Shaping a nanobody interface on a TF-B3 domain

This site asked a binder to cover aromatic and aliphatic side chains while also accommodating the charges of both signs that lay among them. It belonged to a TF-B3 domain-containing protein from Saliceae and consisted mostly of strand residues, with contributions from a helix and nearby loops.

Target sequence: MYRRPIFTKILSRTDVKHRMTIPMESFNVFQIPQGKHSKRFVFIDMIDTGRPWSFRCSTRKKDVYPKPVFSSGWIKYVRRKGLREGDQVSFFFVEKDGEEGLRFGVQAQKKLRLLGKDCWTTPF

Starting nanobody: QLQLVESGGGLVQAGGSMRLSCAASRNIDGASMGWHRQAPGKQRELVAKILFESTKYADSVKGRFTISRDNTKNTVYLQMNSLKVEDTAVYYCAATAASDLKTYWGQGTQVTVSS

Folding the sequences together gives this model.
């Protein structure tokens, strides 16, 4: 399995309560059709063996600089994974067996404090 | 959807060079781009693939062919050097976009290598 990071983010309070802001440098990989302000994208769960998640990526109307978010579907993922402020989420391109097609993937890690330093759980 | 248009094919003598181009109708930053070829009576085979900085080549073309991309022009290239008669085929551009969950294909361009 080939995978390539798109971005990793430490979740803010807003990210876990309402919607997750997408880093602007990563926005262009979530291609919304010309003239539209949102589109649903499918993300495989990197840990729960190909379980699909669907997040709507939306931009704010009339912004000179778009502020992209994952909105619809995102909080369901947060609740299912038990994510809180300070936890981490990582997004990927995924290509299985080299030839089967390119997908998006998602995984999460909880923040831990171990031996006086912050670290992350194994992904779940 | 995503349209792909190949160009640059034609007739070339063995040992020569040729550059194929593939123009995409939209942004290809989030796509795996590739070249495949099909010779008469044979199955289509992968020639080269590029996803961001990662490239992959068929063993038969390693060291002779180079895939590259220019995202500002939404274009993928295949530089073919030291061409052999065995390289004669129709060459197809392919794109796999995660946003759309499918592979798009061009119409193909003929490359003919004469001895």
């Amino acid at each position: 399995m080939y995978r390539r990071p798109i971005f990793t983010k430490i979740l803010s309070r807003t990210d876990v309560k309402h919607r997750m802001t997408i880093p602007m440098e990563s926005f262009n990989v979530f291609q919304i059709p010309q003239g539209k302000h949102s589109k649903r994208f499918v993300f495989i769960d990197m840990i729960d063996t190909g379980r699909p998640w669907s997040f709507r990526c939306s931009t704010r109307k009339k912004d000179v600089y778009p502020k992209p978010v994952f909105s619809s579907g995102w909080i369901k993922y947060v609740r299912r994974k038990g994510l809180r402020e300070g936890d981490q989420v990582s997004f990927f391109f995924v290509e299985k067996d080299g030839e089967e097609g390119l997908r998006f993937g998602v995984q999460a890690q909880k923040k831990l404090r171990l031996l006086g330093k912050d670290c992350w759980t194994t992904p779940f | 959807q995503l349209q792909l248009v190949e160009s640059g094919g034609g007739l070339v003598q063995a040992g020569g060079s040729m550059r194929l181009s593939c123009a995409a109708s939209r942004n290809i930053d989030g796509a795996s781009m590739g070249w495949h070829r099909q010779a008469p009576g044979k199955q289509r085979e992968l020639v080269a693939k590029i996803l961001f900085e990662s490239t992959k080549y068929a063993d038969s073309v390693k060291g002779r062919f180079t895939i590259s991309r220019d995202n500002t022009k939404n274009t993928v290239y295949l530089q073919m050097n030291s061409l052999k008669v065995e390289d004669t085929a129709v060459y197809y551009c392919a794109a796999t976009a995660a946003s759309d969950l499918k592979t798009y294909w061009g119409q193909g361009t003929q490359v003919t290598v004469s001895s």

Residues are numbered sequentially along each chain, not by an antibody scheme. In the starting model, the nanobody's CDR3 lay against the target's Phe41, Phe93, Leu102 and Phe104, CDR2 formed salt bridges to the target's Arg4 and Glu95, and CDR1 hydrogen-bonded to the target's Asn28 and Gln31. All structures and binding effects here were computed rather than measured, and they may be mistaken.

Step 1. Changing isoleucine 28 to aspartate in CDR1 was predicted to destabilize the complex severely. The isoleucine had only grazed the target's Gln31, yet the variant could not be placed on the target with confidence. So slight a contact did not explain the loss; perhaps the hydrophobic side chain helped to shape its own loop. The starting design remained the running best.

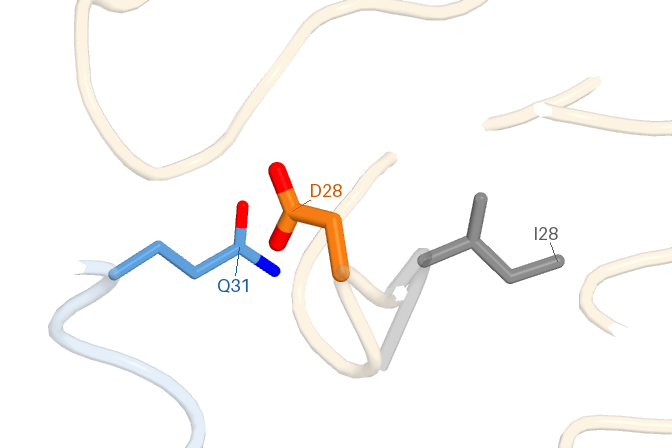
Isoleucine 28 to aspartate is overlaid on the earlier pose, with the old side chain gray, the new one orange and the target's Gln31 blue. Here and below, any dashes link polar atoms that lie close in one sampled model; the text follows the consensus of the predictions, so the two can differ.

Step 2. Asparagine 27 to histidine and glycine 30 to isoleucine in CDR1, together with phenylalanine 52 to aspartate in CDR2, made the modelled interaction much weaker. The binder's Asn27 had made a backbone hydrogen bond to the target's Gln31, its Gly30 had skimmed the surface, and its Phe52 had rested on the target's Arg4 and Phe93. No reliable pose emerged. A carboxylate would be a poor substitute for aromatic packing, but the three edits could not be judged separately.

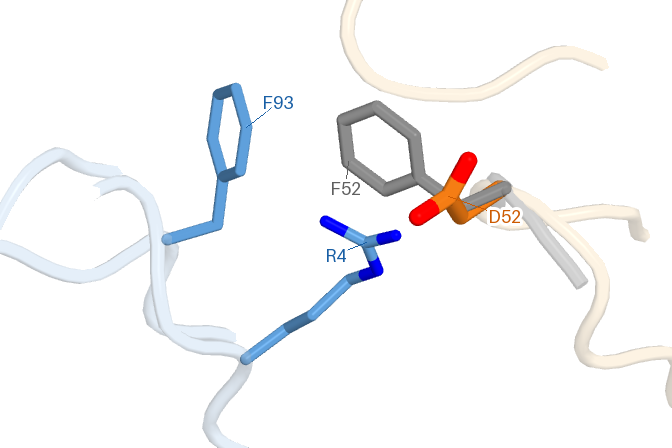
Phenylalanine 52 to aspartate is superimposed on the earlier pose beside the target's Arg4 and Phe93.

Step 3. Predicted affinity fell sharply on changing serine 99 to glycine in CDR3. The serine had hydrogen-bonded to the backbone of the target's Val29 and Gln31, leaned on its Phe41 and made a backbone hydrogen bond to its Lys39. The variant had no dependable binding mode. Glycine both removes the side chain and frees the backbone, so lost packing or a looser loop may have mattered more than the hydroxyl.

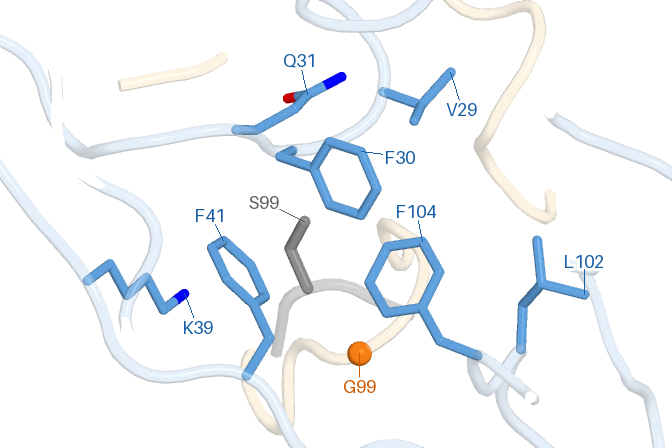
Serine 99 to glycine is shown among the target's Val29, Gln31, Lys39, Phe41 and Phe104.

Step 4. The CDR2 edit lysine 49 to isoleucine was predicted to impair binding greatly. The lysine had formed a salt bridge with the target's Glu95, and the variant's position on the target became uncertain. Isoleucine cannot pair with a carboxylate, but that need not have been the cause: its rigid, beta-branched shape could itself have fitted poorly here.

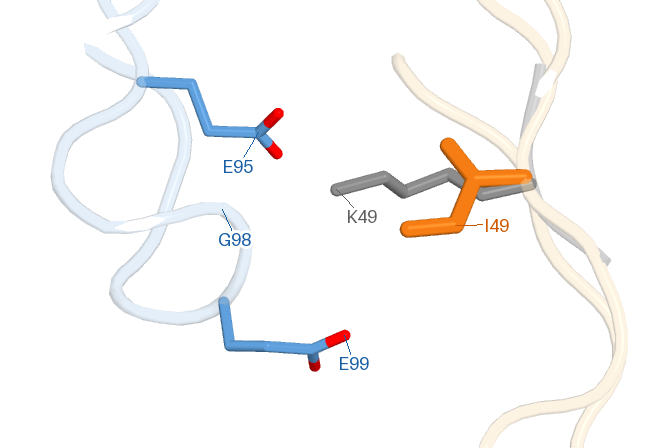
Lysine 49 to isoleucine is laid onto the earlier pose near the target's Glu95, Gly98 and Glu99.

Step 5. With phenylalanine 52 to leucine in CDR2, the nanobody was predicted to bind far more weakly. The ring had covered the target's Arg4 and Phe93, whereas the leucine variant gave no convincing pose. Hydrophobicity alone was apparently insufficient, perhaps because a flat aromatic face suits both an arginine and a neighbouring ring.

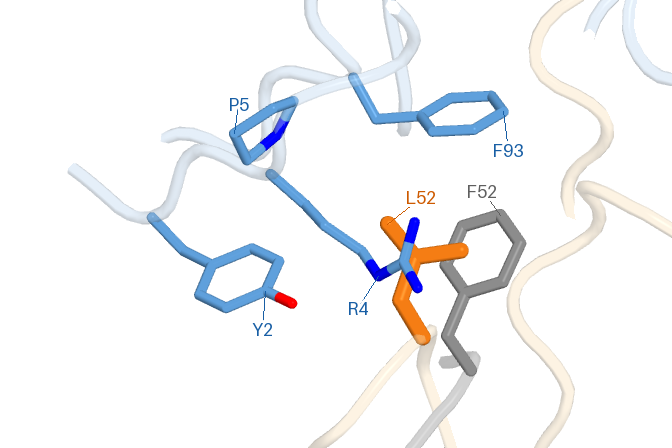
Phenylalanine 52 to leucine is overlaid on the earlier pose with the target's Tyr2, Arg4, Pro5 and Phe93.

Step 6. Changing threonine 96 to serine in CDR3 was predicted to stabilize the complex. Threonine had simply rested against the target's Leu102, while serine hydrogen-bonded to that residue's backbone. Shedding the methyl group probably let the hydroxyl turn toward the main chain. This variant became the running best, and Ser96 was carried forward in the binder.

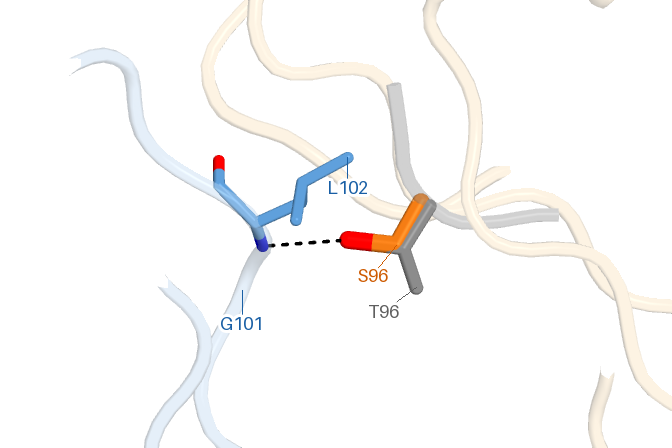
Threonine 96 to serine appears beside the target's Gly101 and Leu102.

Step 7. The modelled interaction became much weaker with serine 32 to histidine in CDR1. In the running best, this serine hydrogen-bonded to the target's Glu95 and touched its Leu102. The histidine variant could not be positioned reliably, suggesting that a rigid ring was hard to accommodate beside those residues.

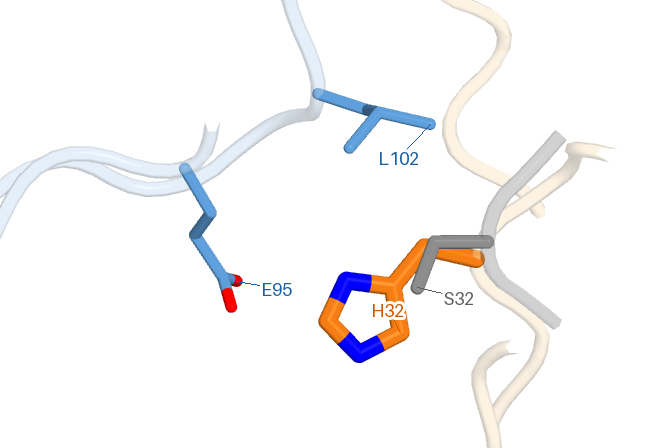
Serine 32 to histidine is shown with the target's Glu95 and Leu102.

Step 8. Serine 32 to threonine in CDR1, with alanine 98 to proline and leucine 101 to glycine in CDR3, was predicted to destabilize the complex greatly. Besides the serine's contacts, the edits put at risk the alanine's seat among the target's Phe93, Leu102, Arg103 and Phe104, and the leucine's packing against its Val42 and Arg103. No trustworthy pose resulted. Proline and glycine could both have reshaped CDR3, though no single edit could be blamed.

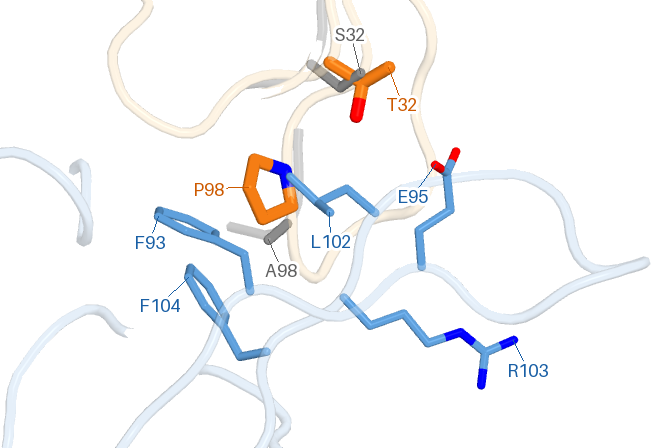
Alanine 98 to proline and serine 32 to threonine are drawn with the target's Phe93, Glu95, Leu102, Arg103 and Phe104.

Step 9. On changing serine 32 to tyrosine, predicted affinity fell steeply. The serine's contacts with the target's Glu95 and Leu102 gave way to an ill-defined complex. Tyrosine retains a hydroxyl but holds it much farther out, and, as with histidine, the ring seemed a poor shape for this space.

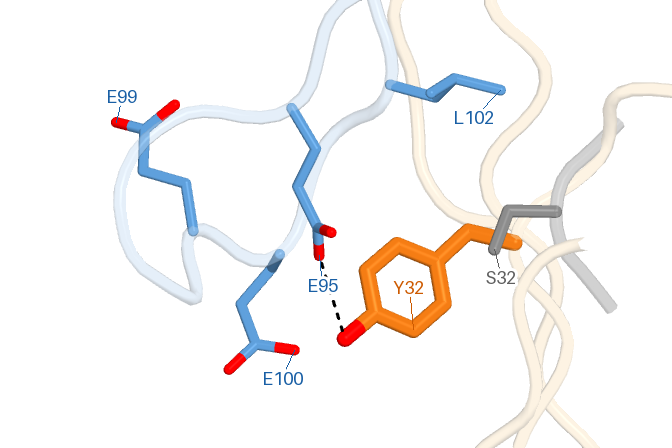
Serine 32 to tyrosine appears near the target's Glu95, Glu99, Glu100 and Leu102.

Step 10. Phenylalanine 52 to valine was predicted to impair binding. Valine still met the target's Arg4 and Phe93 and also reached its Leu102, while the binder's Leu51 traded contact with that leucine for the target's Glu95. Hydrogen bonds from the binder's Asp29 and Ser32 to the target's Asn28 and Glu95, respectively, disappeared. The interface seemed to have shifted around the smaller side chain at CDR1's expense. The contacts did not explain why valine cost less than leucine.

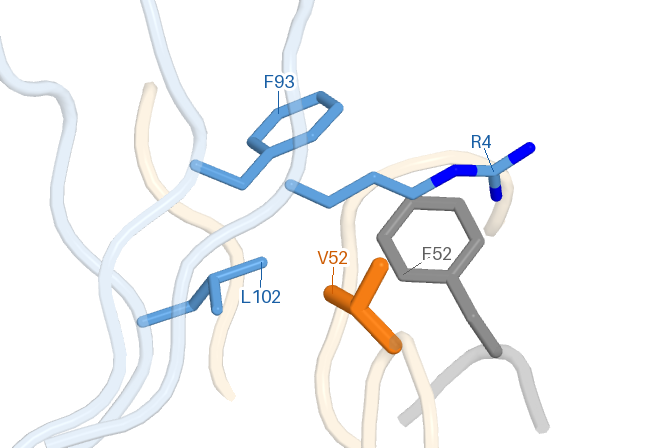
Phenylalanine 52 to valine is shown with the target's Arg4, Phe93 and Leu102, the old binder laid onto the new pose.

Step 11. A variant combining glycine 30 to isoleucine, phenylalanine 52 to tryptophan and leucine 101 to arginine, one edit in each CDR, was predicted to bind much more weakly. Its placement was unresolved. Tryptophan may have crowded the target's Arg4 and Phe93, and the new arginine may have been repelled by the target's Arg103, but neither effect was isolated from that of the isoleucine.

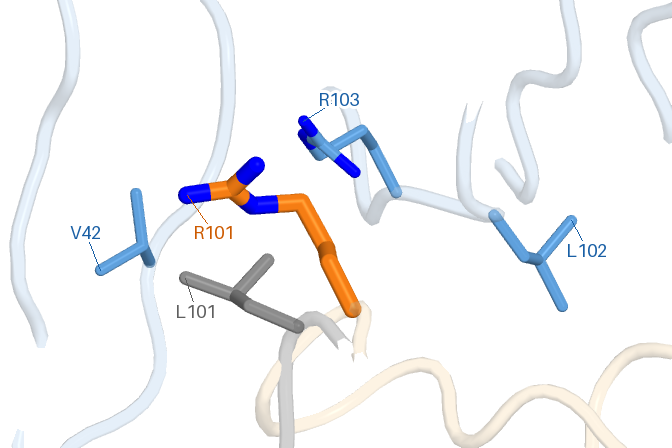
Leucine 101 to arginine is superimposed on the earlier pose beside the target's Val42, Leu102 and Arg103.

Step 12. Lysine 49 to serine left predicted affinity essentially unchanged. The salt bridge to the target's Glu95 vanished, and serine made no lasting contact. In possible compensation, the binder's Leu51 gained packing against the target's Arg4 and Phe93, and the binder's Ser54 exchanged packing for a hydrogen bond to the target's Tyr2. The bridge therefore looked dispensable, pointing to isoleucine itself as the trouble in step 4. The running best kept its lysine.

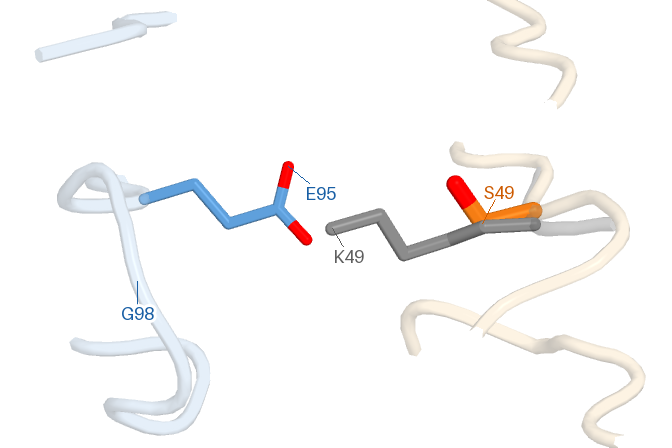
Lysine 49 to serine is drawn beside the target's Glu95 and Gly98.

Step 13. With glycine 30 to tyrosine in CDR1, the modelled interaction grew stronger. Glycine had scarcely reached the target's Val29, Phe93 and Leu102, whereas tyrosine settled against the target's helical Asn28 and Val29 and its strand residue Phe93. Covering this largely nonpolar patch apparently outweighed the loss of the hydrogen bond from the binder's Asp29 to the target's Asn28. Tyr30 joined Ser96 in the running best.

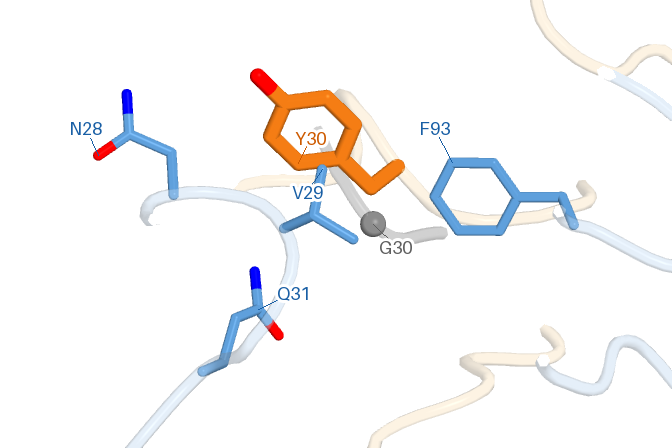
Glycine 30 to tyrosine is shown among the target's Asn28, Val29, Gln31 and Phe93.

Step 14. Changing leucine 101 to glutamine in CDR3 made no appreciable difference to predicted binding. Both side chains lay against the target's Val42 and Arg103, so glutamine's methylenes presumably supplied enough packing despite its polar tip. The edit was not retained.

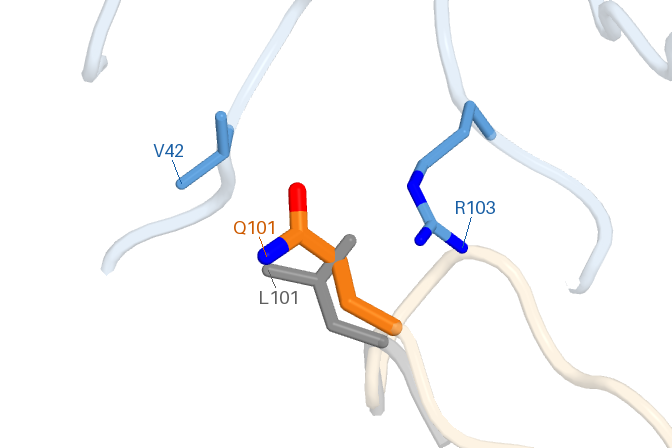
Leucine 101 to glutamine appears with the target's Val42 and Arg103.

Step 15. Together, tyrosine 30 to valine, serine 32 to phenylalanine and alanine 98 to isoleucine were predicted to impair binding severely. No credible pose remained. Valine would shorten CDR1's reach toward the target's helix, phenylalanine would put a ring beside the target's Glu95, and isoleucine might overfill the alanine's niche by the target's Leu102 and Phe104. Any of these could have contributed.

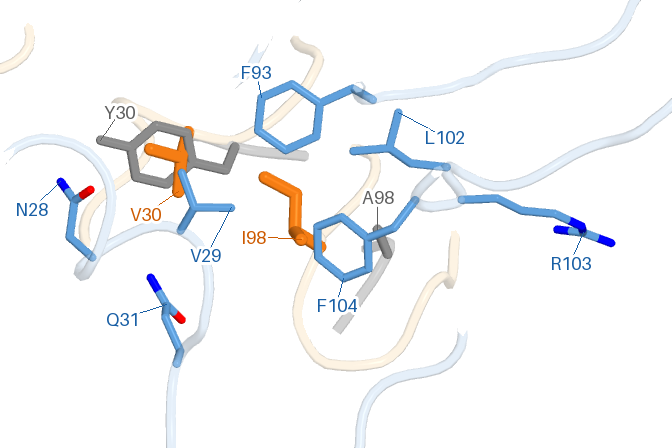
Alanine 98 to isoleucine and tyrosine 30 to valine are drawn with the target's Asn28, Val29, Phe93, Leu102 and Phe104.

Step 16. Serine 32 to leucine, threonine 55 to isoleucine and serine 99 to alanine left the modelled interaction about as strong as before. The new leucine lay against the target's Glu95 and Leu102 without the former hydrogen bond, and neither side chain at CDR2 position 55 engaged the target steadily. The alanine gave up the hydroxyl's bonds but kept the backbone bond to the target's Lys39 and touched its Phe104 as well as its Phe41. A salt bridge from the binder's Lys56 to the target's Asp97 was lost. New packing may have balanced the missing polar contacts, and the running best stood.

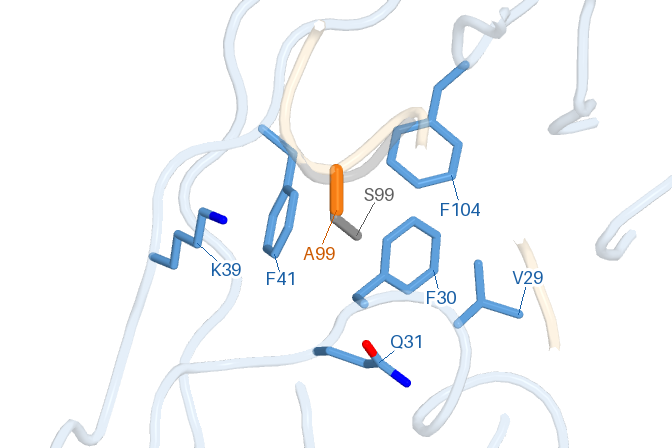
Serine 99 to alanine is shown with the target's Val29, Gln31, Lys39, Phe41 and Phe104.

Step 17. With serine 32 to leucine, serine 54 to arginine and serine 99 to alanine, predicted affinity rose. The leucine and alanine made the same contacts as in step 16. In CDR2, arginine preserved the serine's packing against the target's Tyr2 and added a salt bridge to its Glu95. The binder's Lys56 again lost its bridge, and its Ala98 lost touch with the target's Phe93. The new charge pair was the likeliest source of the gain, although this variant also differed from step 16 in keeping the binder's Thr55. All three edits were carried forward.

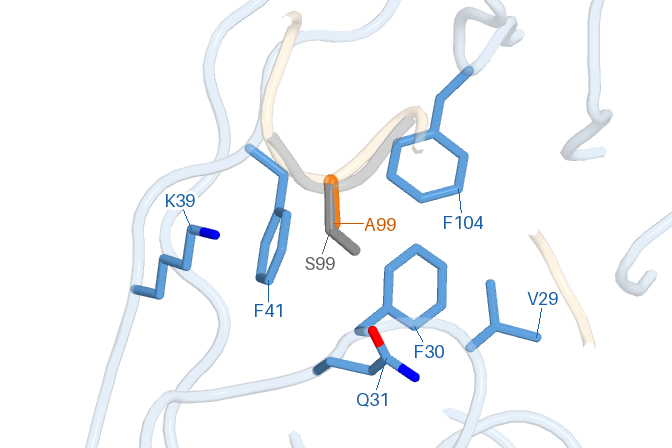
Serine 99 to alanine appears among the target's Val29, Phe30, Gln31, Lys39, Phe41 and Phe104.

This last variant was the best overall, carrying Tyr30, Leu32, Arg54, Ser96 and Ala99. It had a confidently modelled interface and was predicted to bind far more tightly than the starting nanobody.

Final nanobody: QLQLVESGGGLVQAGGSMRLSCAASRNIDYALMGWHRQAPGKQRELVAKILFERTKYADSVKGRFTISRDNTKNTVYLQMNSLKVEDTAVYYCAASAAADLKTYWGQGTQVTVSS

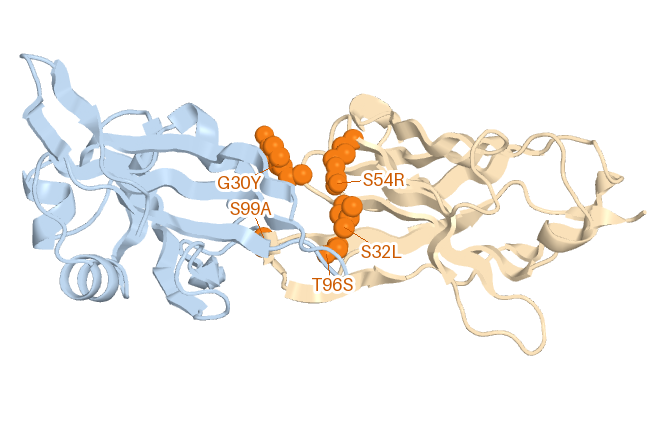
The final complex is shown with the target pale blue, the binder pale orange and the side chains that differ from the start as orange spheres.

The predictions favored a binder that covered the target's Phe93 with two aromatic residues, Tyr30 and Phe52. In CDR3 they favored small side chains: Ser96 bonding to the backbone of the target's Leu102, Ala98 against the target's residues 102 to 104, and serine or alanine at 99 beside the target's Phe41. Binder position 101 accepted leucine or glutamine, and position 32 accepted serine or, alongside other edits, leucine. Around this packing, the binder's Glu53, Arg54 and Asp100 complemented the target's Arg4, Glu95 and Lys39, respectively, while the charge at binder position 49 appeared optional. The predictions argued against aspartate at binder position 28, rings at 32, isoleucine at 49, aliphatic replacements at 52 and glycine at 99.